# Shaping a minibinder for an archaeal DUF2769 protein

Our target was a DUF2769 domain-containing protein from Archaea, possibly just one domain of the full protein. Its site combined a helical surface with a neighbouring proline-rich loop.

The target sequence: MPVDDTKENLAICMNYCGTCPSLPYPPQPMLFCARGKSPEIIVKKGCKCPACLVYARYKLKDLYFCDIGKAP

The starting minibinder, 82 residues long: GFYFIRVDLKEGVKVKAKNVFTGTDPDKDYNVFKLFVKEKDAKKAIKKFKSHKGVESVRAIFIEDDLPEDLIVKNPFGIVIN

Structure prediction before any mutation:
């Protein structure tokens, strides 16, 4: 389910992905599930997406949206 | 604009802050917190965090995008690292 690119969803996202051990540096575009994947190589060290309210609200199933990009 | 600051802490080090969202992964033993600060507060905050012996690394980047004001930490100097 596509994720809306809103300031509310960004704020929710950064409470979860913002402290994620796999968060890339630099962190842009942020809210990866709505905006697209990071241009950085992701070192997968765990994923906080399943605990995220955006994840639950949009019924997301994948992990590591920072690596795979927008939710379908 | 504002700064995104991510602080990675050494094993066993704790952080206490009312306006800072922290995250640990119990299975990964990562200690990390992040904050968004206004440009005027960033340099001193980064210097404070880098100088603390319990801090493993500090990464900071200026972000030109808008973010909701409630994400901005107004007093980064009130963050306690033990």
């Amino acid at each position: 389910m596509p994720v809306d690119d809103t300031k509310e969803n960004l704020a929710i996202c950064m409470n979860y992905c913002g402290t994620c051990p796999s968060l890339p540096y630099p962190p842009q575009p942020m809210l990866f599930c709505a905006r697209g994947k990071s241009p950085e190589i992701i070192v997968k060290k765990g994923c906080k997406c399943p605990a995220c309210l955006v994840y639950a609200r949009y019924k997301l199933k994948d992990l590591y949206f920072c690596d795979i990009g927008k939710a379908p | 604009g504002f700064y995104f600051i991510r602080v990675d802490l050494k094993e066993g080090v704790k952080v206490k802050a009312k306006n800072v969202f922290t995250g640990t992964d119990p299975d990964k033993d990562y200690n990390v917190f992040k904050l968004f600060v206004k440009e005027k507060d960033a340099k001193k905050a980064i210097k404070k965090f880098k100088s603390h012996k319990g801090v493993e690394s500090v990464r900071a980047i200026f972000i030109e995008d808008d973010l909701p004001e409630d994400l901005i930490v107004k007093n980064p100097f009130g963050i306690v690292i033990n």

Every structure and binding effect here came from computation, not from measurement. Each variant was made from the best design so far, which I'll call the template. Swaps were always in the binder, and I'll say so whenever a residue belonged to the target.

## Asp65Glu + Leu71Phe

We began in the binder's loops, where Asp65 grazed target Met30 and Leu71 grazed target Asn15. The prediction for this pair was an improvement on the starting design.

Glu65 lay against target Leu10 and Met30 and formed a salt bridge with target Arg35, while Phe71 covered target Met14 and Asn15. Charge pairing, extra buried surface or both may have helped. This became the template.

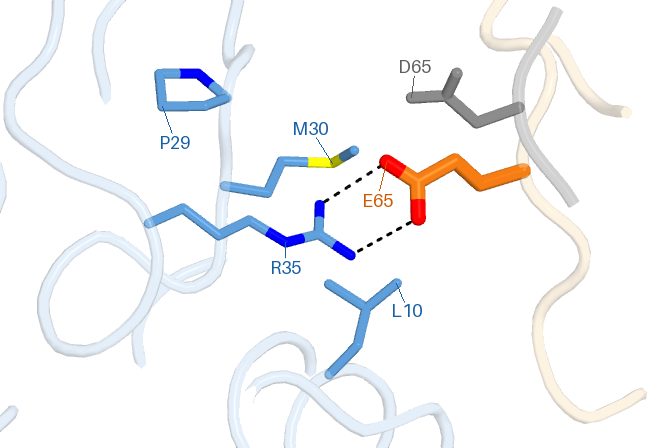
Asp65Glu near target Leu10, Met30 and Arg35, with the old side chain gray, the new one orange and target residues blue. In every panel, a dashed line is a polar contact in that particular model; the text goes by what most predictions agree on, which may be fewer bonds.

## Ala60Leu + Phe71Met

Ala60, on strand 4, made a backbone hydrogen bond to target Tyr25, and Phe71 rested on target Met14 and Asn15. With these swaps, the complex was expected to be less stable.

No reliable pose emerged, so contacts could not tell us why.

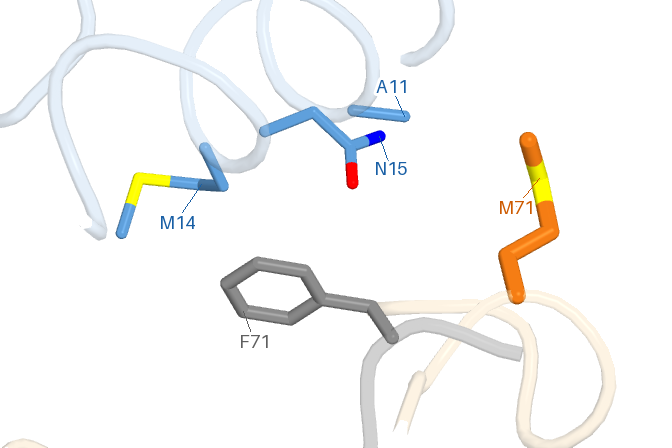
Phe71Met, overlaid on the earlier pose, beside target Ala11, Met14 and Asn15.

## Phe4Trp + Phe71Tyr

Phe4, on strand 1, touched target Leu23, Tyr25 and Pro27, while Phe71 met target Met14 and Asn15. In sum, this was a predicted setback.

Trp4 kept its partners and hydrogen-bonded to the backbone of target Gly18. Tyr71 touched target Ala11 and bonded to target Asn15. But the binder shifted, and Phe36 left target Met14, so the new bonds perhaps came at the expense of packing.

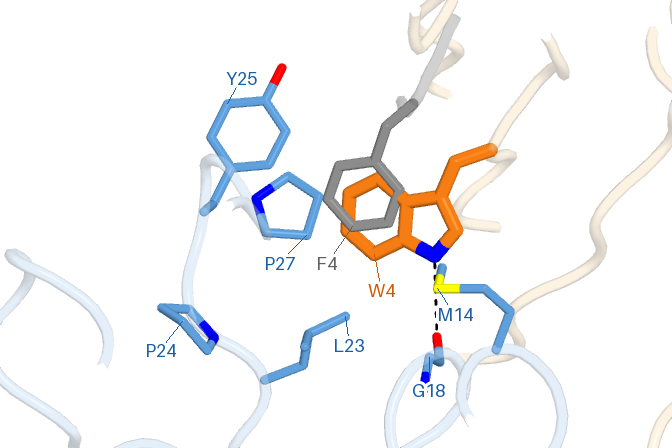
Phe4Trp among target Gly18, Leu23, Tyr25 and Pro27.

## Lys34Ile + Ile61Phe

Lys34, on strand 3, hydrogen-bonded to the backbone of target Cys20. Ile61, on strand 4, lay on target Tyr25 and Pro26. This variant was predicted to bind far better than the template, and replaced it.

Ile34 settled on target Gly18 and Thr19, and Phe61 spanned target Tyr25, Pro26 and Pro27. Aromatic rings generally sit well against prolines. The binder also moved, letting Arg6 bond to the backbone of target Gly18 and Cys20. Removing the lysine may have freed that spot, though neither swap was tested alone.

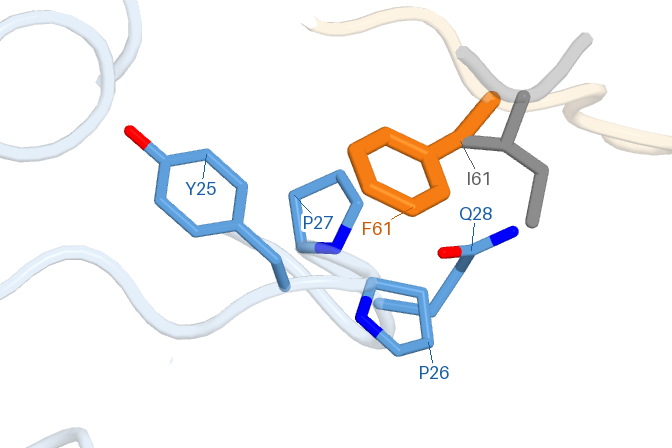
Ile61Phe beside target Tyr25, Pro26 and Pro27.

## Arg6Val + Gly23Ile

Arg6, on strand 1, now hydrogen-bonded to target Gly18, Cys20 and Tyr25. Loop residue Gly23 skimmed target Asn15, Thr19 and Lys48. The computed result was a large regression.

The binder could not be placed with confidence. Valine's side chain cannot make arginine's hydrogen bonds, and isoleucine may have crowded the loop.

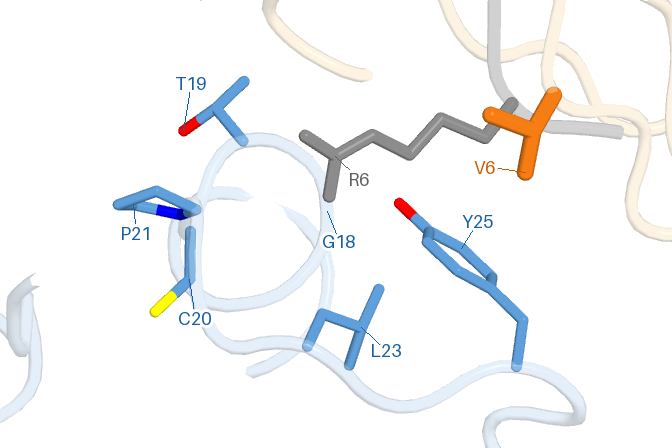
Arg6Val near target Gly18, Thr19, Cys20 and Tyr25.

## Glu65Arg + Phe71Val

In the current pose, Glu65 formed salt bridges with target Lys7 and Arg35, and Phe71 lay on target Leu10 and Ala11. Given both swaps, the modelled complex was far less stable.

Its geometry was uncertain, but a positive charge facing positive partners, and a smaller hydrophobic group on the helix, were both plausible costs.

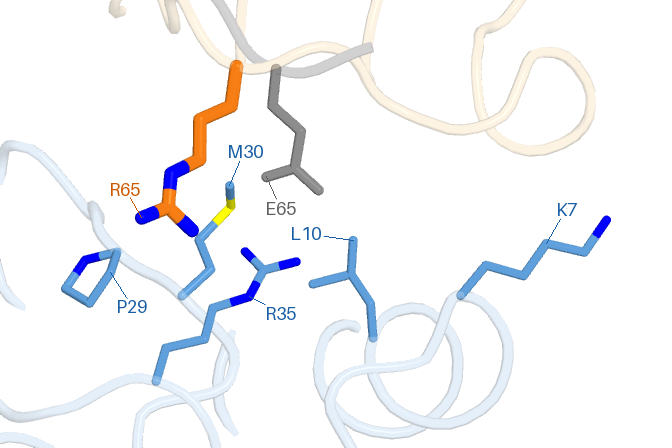
Glu65Arg near target Lys7, Leu10 and Arg35.

## Phe21Leu + Arg59Leu + Glu65Arg

Loop residue Phe21 covered target Ala11, Met14 and Asn15. Arg59, on strand 4, leaned on target Tyr25, and Glu65 paired with target Lys7 and Arg35. Altogether, the prediction was a major setback.

No dependable pose appeared. Charge reversal was again a suspect, although the leucines could have contributed.

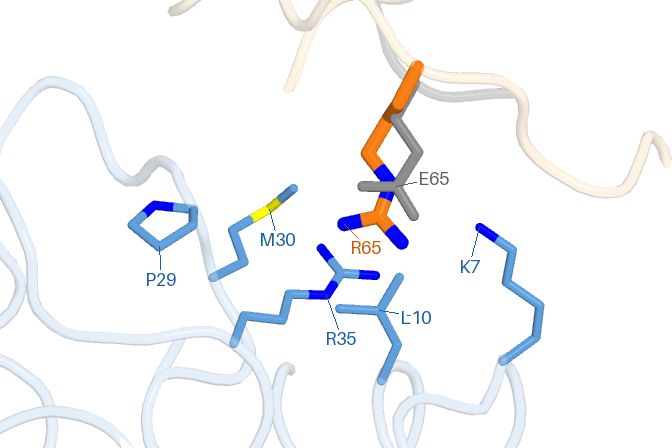
Glu65Arg, overlaid on the earlier pose, near target Lys7 and Arg35.

## Gly23Ser + Phe36Tyr

Gly23 brushed target Asn15, Thr19 and Lys48, and Phe36, on strand 3, pressed against target Met14. With these swaps, predicted binding fell far below the template's.

Yet Ser23 gained a hydrogen bond to target Lys48, and Tyr36 still touched the methionine, so the contacts did not explain it. Perhaps the loop needed glycine's flexibility, or the tyrosine hydroxyl was costly to bury.

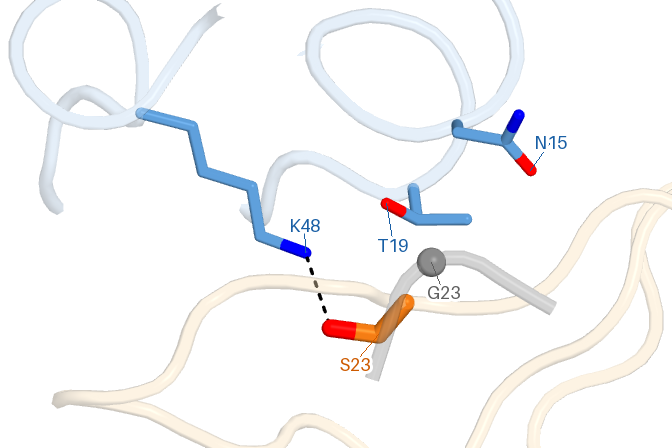
Gly23Ser beside target Asn15, Thr19 and Lys48.

## Phe62Lys + Asp70Tyr + Gly78Asp

Phe62, on strand 4, made a backbone hydrogen bond to target Gln28. Loop residues Asp70 and Gly78 had no lasting target contact. The computed verdict was an improvement, and all three swaps entered the template.

Lys62 kept the backbone bond, Tyr70 grazed target Lys7, Glu8 and Ala11, and Asp78 found no steady partner. Phe71 also reached target Lys7. These modest changes left the cause of the gain unclear.

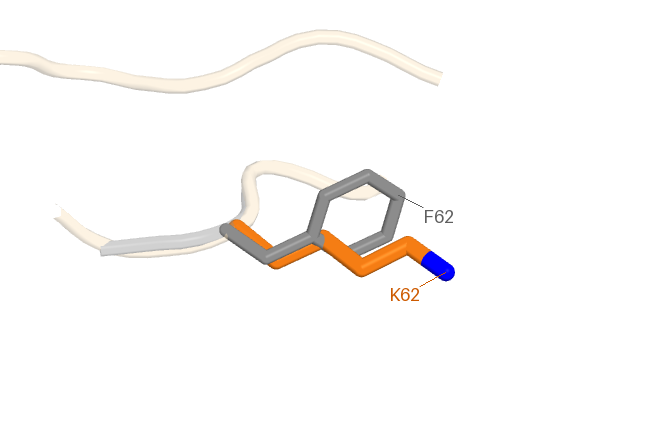
Phe62Lys, with no target residue near enough to draw.

## Arg6Tyr + Phe71His

Arg6 bonded to target Gly18, Cys20 and Tyr25, while Phe71 covered target Lys7, Leu10 and Ala11. Once both were swapped, the complex was expected to be much less stable.

There was no trustworthy pose. Tyrosine probably could not reproduce arginine's bonding network, and histidine offered the helix a more polar ring.

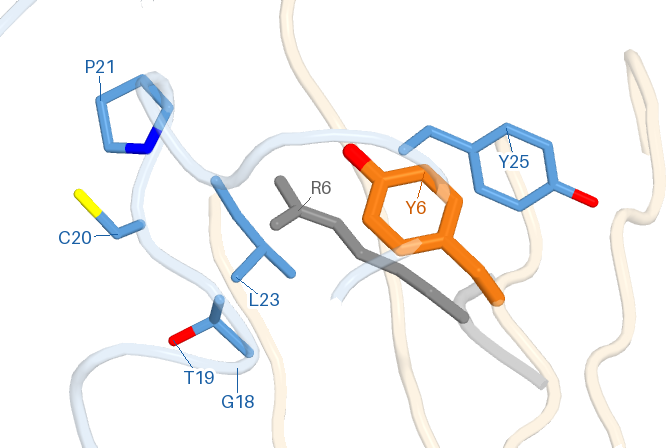
Arg6Tyr near target Gly18, Cys20 and Tyr25.

## Ile34Lys + Phe61Pro

Ile34 sat on target Gly18 and Thr19, and Phe61 on target Tyr25, Pro26 and Pro27. The pair amounted to a large predicted setback.

Pro61 kept the same neighbours, but the binder shifted. Lys34 bonded to the backbone of target Gly18 and Cys20, and Arg6 lost those very bonds. That suggested the two basic side chains competed for one spot, although proline may also have strained its strand.

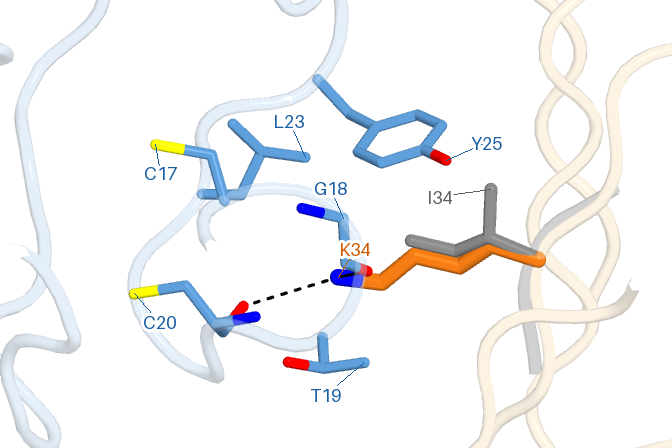
Ile34Lys near target Gly18, Cys20 and Tyr25, with the old binder overlaid on the new pose.

## Phe4Tyr + Thr22Phe

Phe4 touched target Leu23 and Pro27, and loop residue Thr22 made a backbone hydrogen bond to target Asn15. So altered, the binder ranked far below the template in predicted binding.

Tyr4 left target Leu23 and bonded to the backbone of target Gly18, which Arg6 released. Phe22 only skimmed target Asn15 and Thr19. Either disruption could have been responsible.

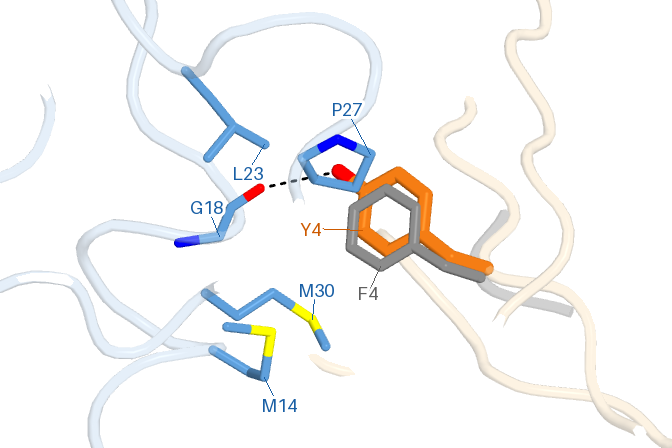
Phe4Tyr among target Gly18, Leu23 and Pro27.

## Arg59Met + Pro68Asn

Arg59 rested on target Tyr25, and loop residue Pro68 on target Lys7. Here the computation gave a regression from the template.

Met59 preserved the tyrosine contact, whereas Asn68 hardly reached the lysine. Losing proline's packing and rigidity may have mattered, as might losing arginine's charge.

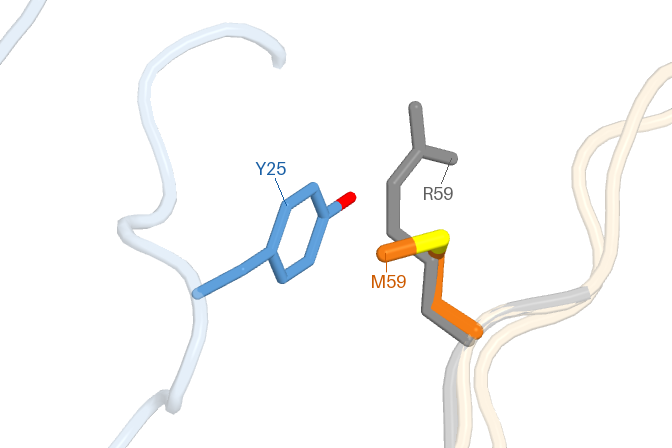
Arg59Met beside target Tyr25.

## Phe21Leu + Phe61Asp + Pro68Lys

Phe21 lay on target Ala11, Met14 and Asn15, Phe61 on target Tyr25 through Pro27, and Pro68 on target Lys7. With all three replaced, the modelled complex was far less stable.

No clear pose was found. Aspartate likely suited the tyrosine and proline surface poorly, and Lys68 may have repelled target Lys7.

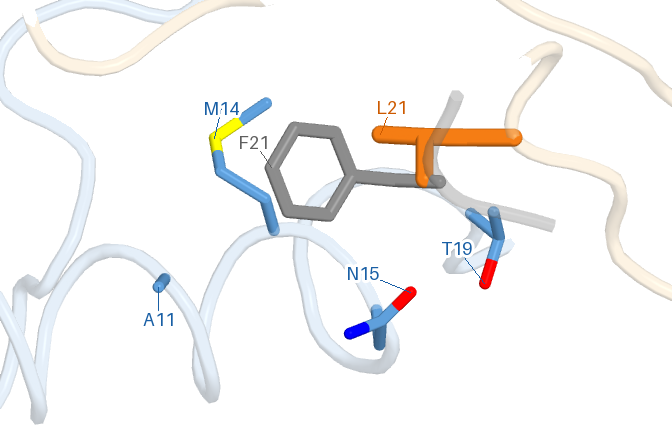
Phe21Leu near target Ala11, Met14 and Asn15.

## Phe21Tyr + Glu65Gln + Phe71Trp

Phe21 and Phe71 shared the helix around target Ala11, while Glu65 paired with target Lys7 and Arg35. In short, a severe setback was predicted.

The binder's placement was unresolved. Glutamine removed the charge needed for salt bridges, and the larger rings may not have fitted.

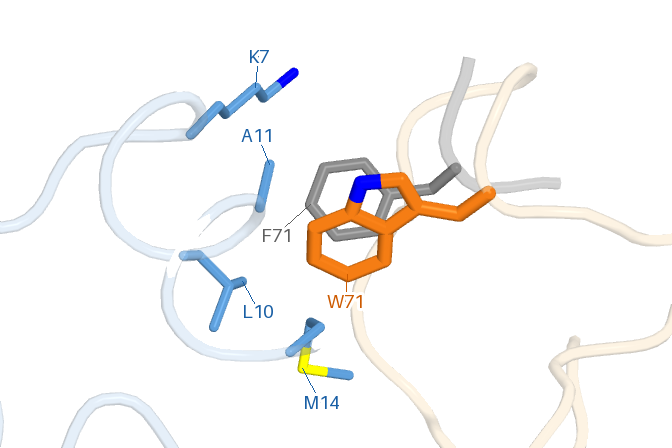
Phe71Trp beside target Lys7, Leu10, Ala11 and Met14.

## Val32Leu + Ile34Asn

On strand 3, Val32 and Ile34 both touched target Thr19, with Ile34 also on target Gly18. This variant's predicted binding stood far below the template's.

The binder moved, Leu32 met target Lys45, and Asn34 bonded to the backbone of target Cys20. Phe21 and Thr22 lost contacts with the helix. Compact, nonpolar side chains seemed to suit this patch better.

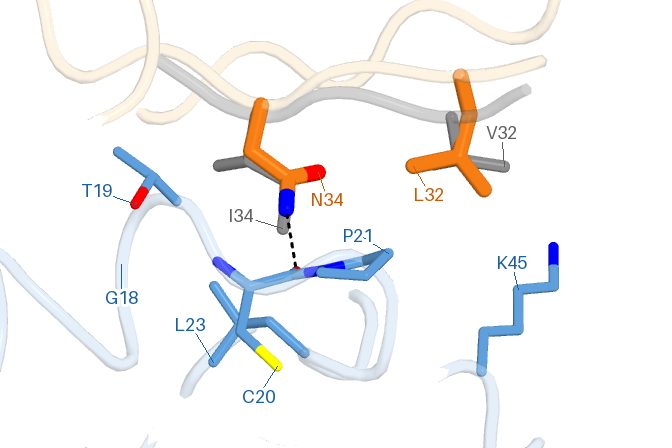
Val32Leu + Ile34Asn near target Thr19, Cys20 and Lys45, with the old binder overlaid on the new pose.

## Arg6Ser + Arg59Tyr + Phe61Val

Arg6, Arg59 and Phe61 all converged on target Tyr25. The computed outcome was a steep regression.

Without a credible pose, we could only infer that serine was too short for arginine's bonds, or that valine covered too little of the target loop.

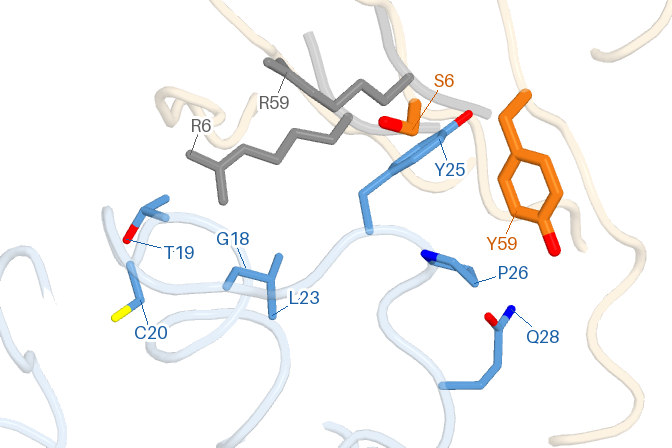
Arg6Ser + Arg59Tyr near target Gly18, Cys20, Tyr25 and Pro26.

## Phe21Thr + Glu65Asp

Phe21 covered target Ala11, Met14 and Asn15, and Glu65 bridged target Lys7 and Arg35. With these swaps, the complex was expected to be about as stable as before, and the template was retained.

Thr21 hydrogen-bonded to target Asn15, Asp65 held the bridge to target Arg35, and Asp66 took over the one to target Lys7. Phe4 picked up target Met14. Other residues apparently made up for what was lost.

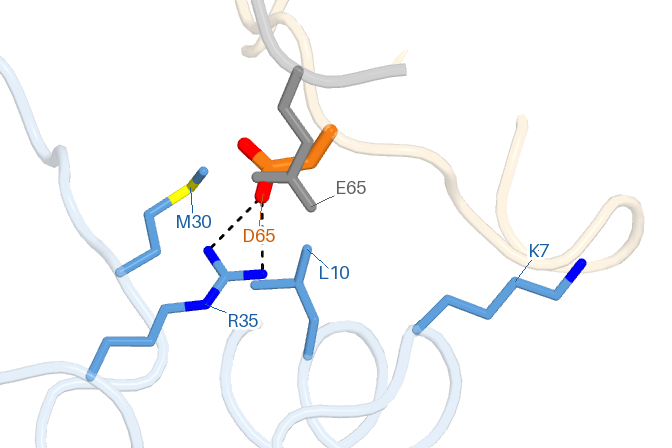
Glu65Asp beside target Lys7, Leu10 and Arg35.

## Phe21Glu + Asp66Val

Phe21 again started on target Ala11, Met14 and Asn15, while loop residue Asp66 made a backbone hydrogen bond to target Lys7. Overall, this was a large predicted setback.

Glu21 merely brushed target Asn15, and Val66 scarcely met target Lys7. Thr22 and Phe71 also lost their respective contacts with those residues, suggesting a looser hold along the helix.

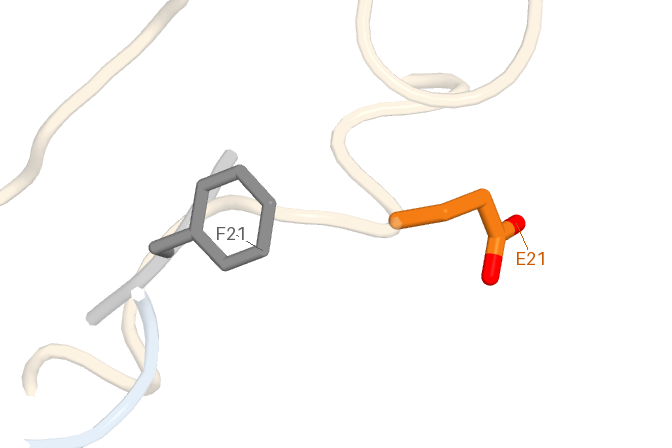
Phe21Glu, with the old binder overlaid on the new pose and no target residue near enough to draw.

## What this target wanted from a binder

The best design carried Lys34Ile + Ile61Phe + Phe62Lys + Asp65Glu + Asp70Tyr + Leu71Phe + Gly78Asp. It was predicted to bind far better than the start, through a confidently modelled interface.

Its sequence: GFYFIRVDLKEGVKVKAKNVFTGTDPDKDYNVFILFVKEKDAKKAIKKFKSHKGVESVRAFKIEEDLPEYFIVKNPFDIVIN

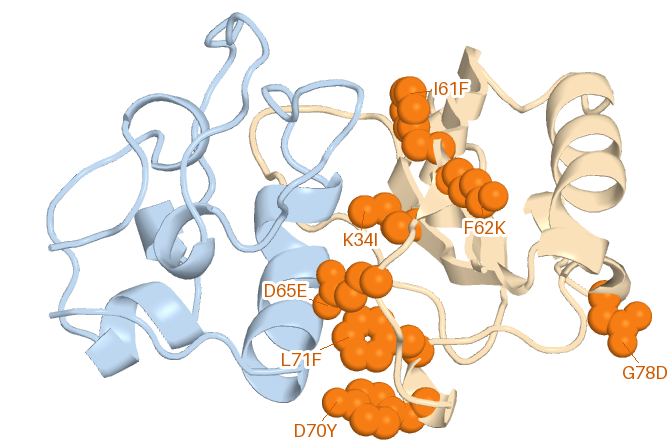
The final complex, with the target pale blue, the binder pale orange and side chains that differ from the start as orange spheres.

So what did the predictions favor? Against the target's proline-rich loop, they favored phenylalanines at binder positions 4 and 61. Beside these, Arg6 supplied hydrogen bonds to the target backbone, with compact, nonpolar Val32 and Ile34 over target Thr19.

On the helical surface, they favored hydrophobic Phe36 and Phe71, along with an acid at position 65 facing target Arg35. Position 21 accepted phenylalanine or, alongside Asp65, threonine. Backbone hydrogen bonds from positions 22, 62 and 66 added to the interface.

The predictions went against variants that removed Arg6, neutralized or reversed the charge at 65, made 34 polar, or replaced Phe61, Phe71, Gly23 or Pro68. Because swaps always came in groups, each of these lessons remained an inference. Repeatedly, though, a new hydrogen bond failed to improve predicted binding when existing contacts were lost along the way.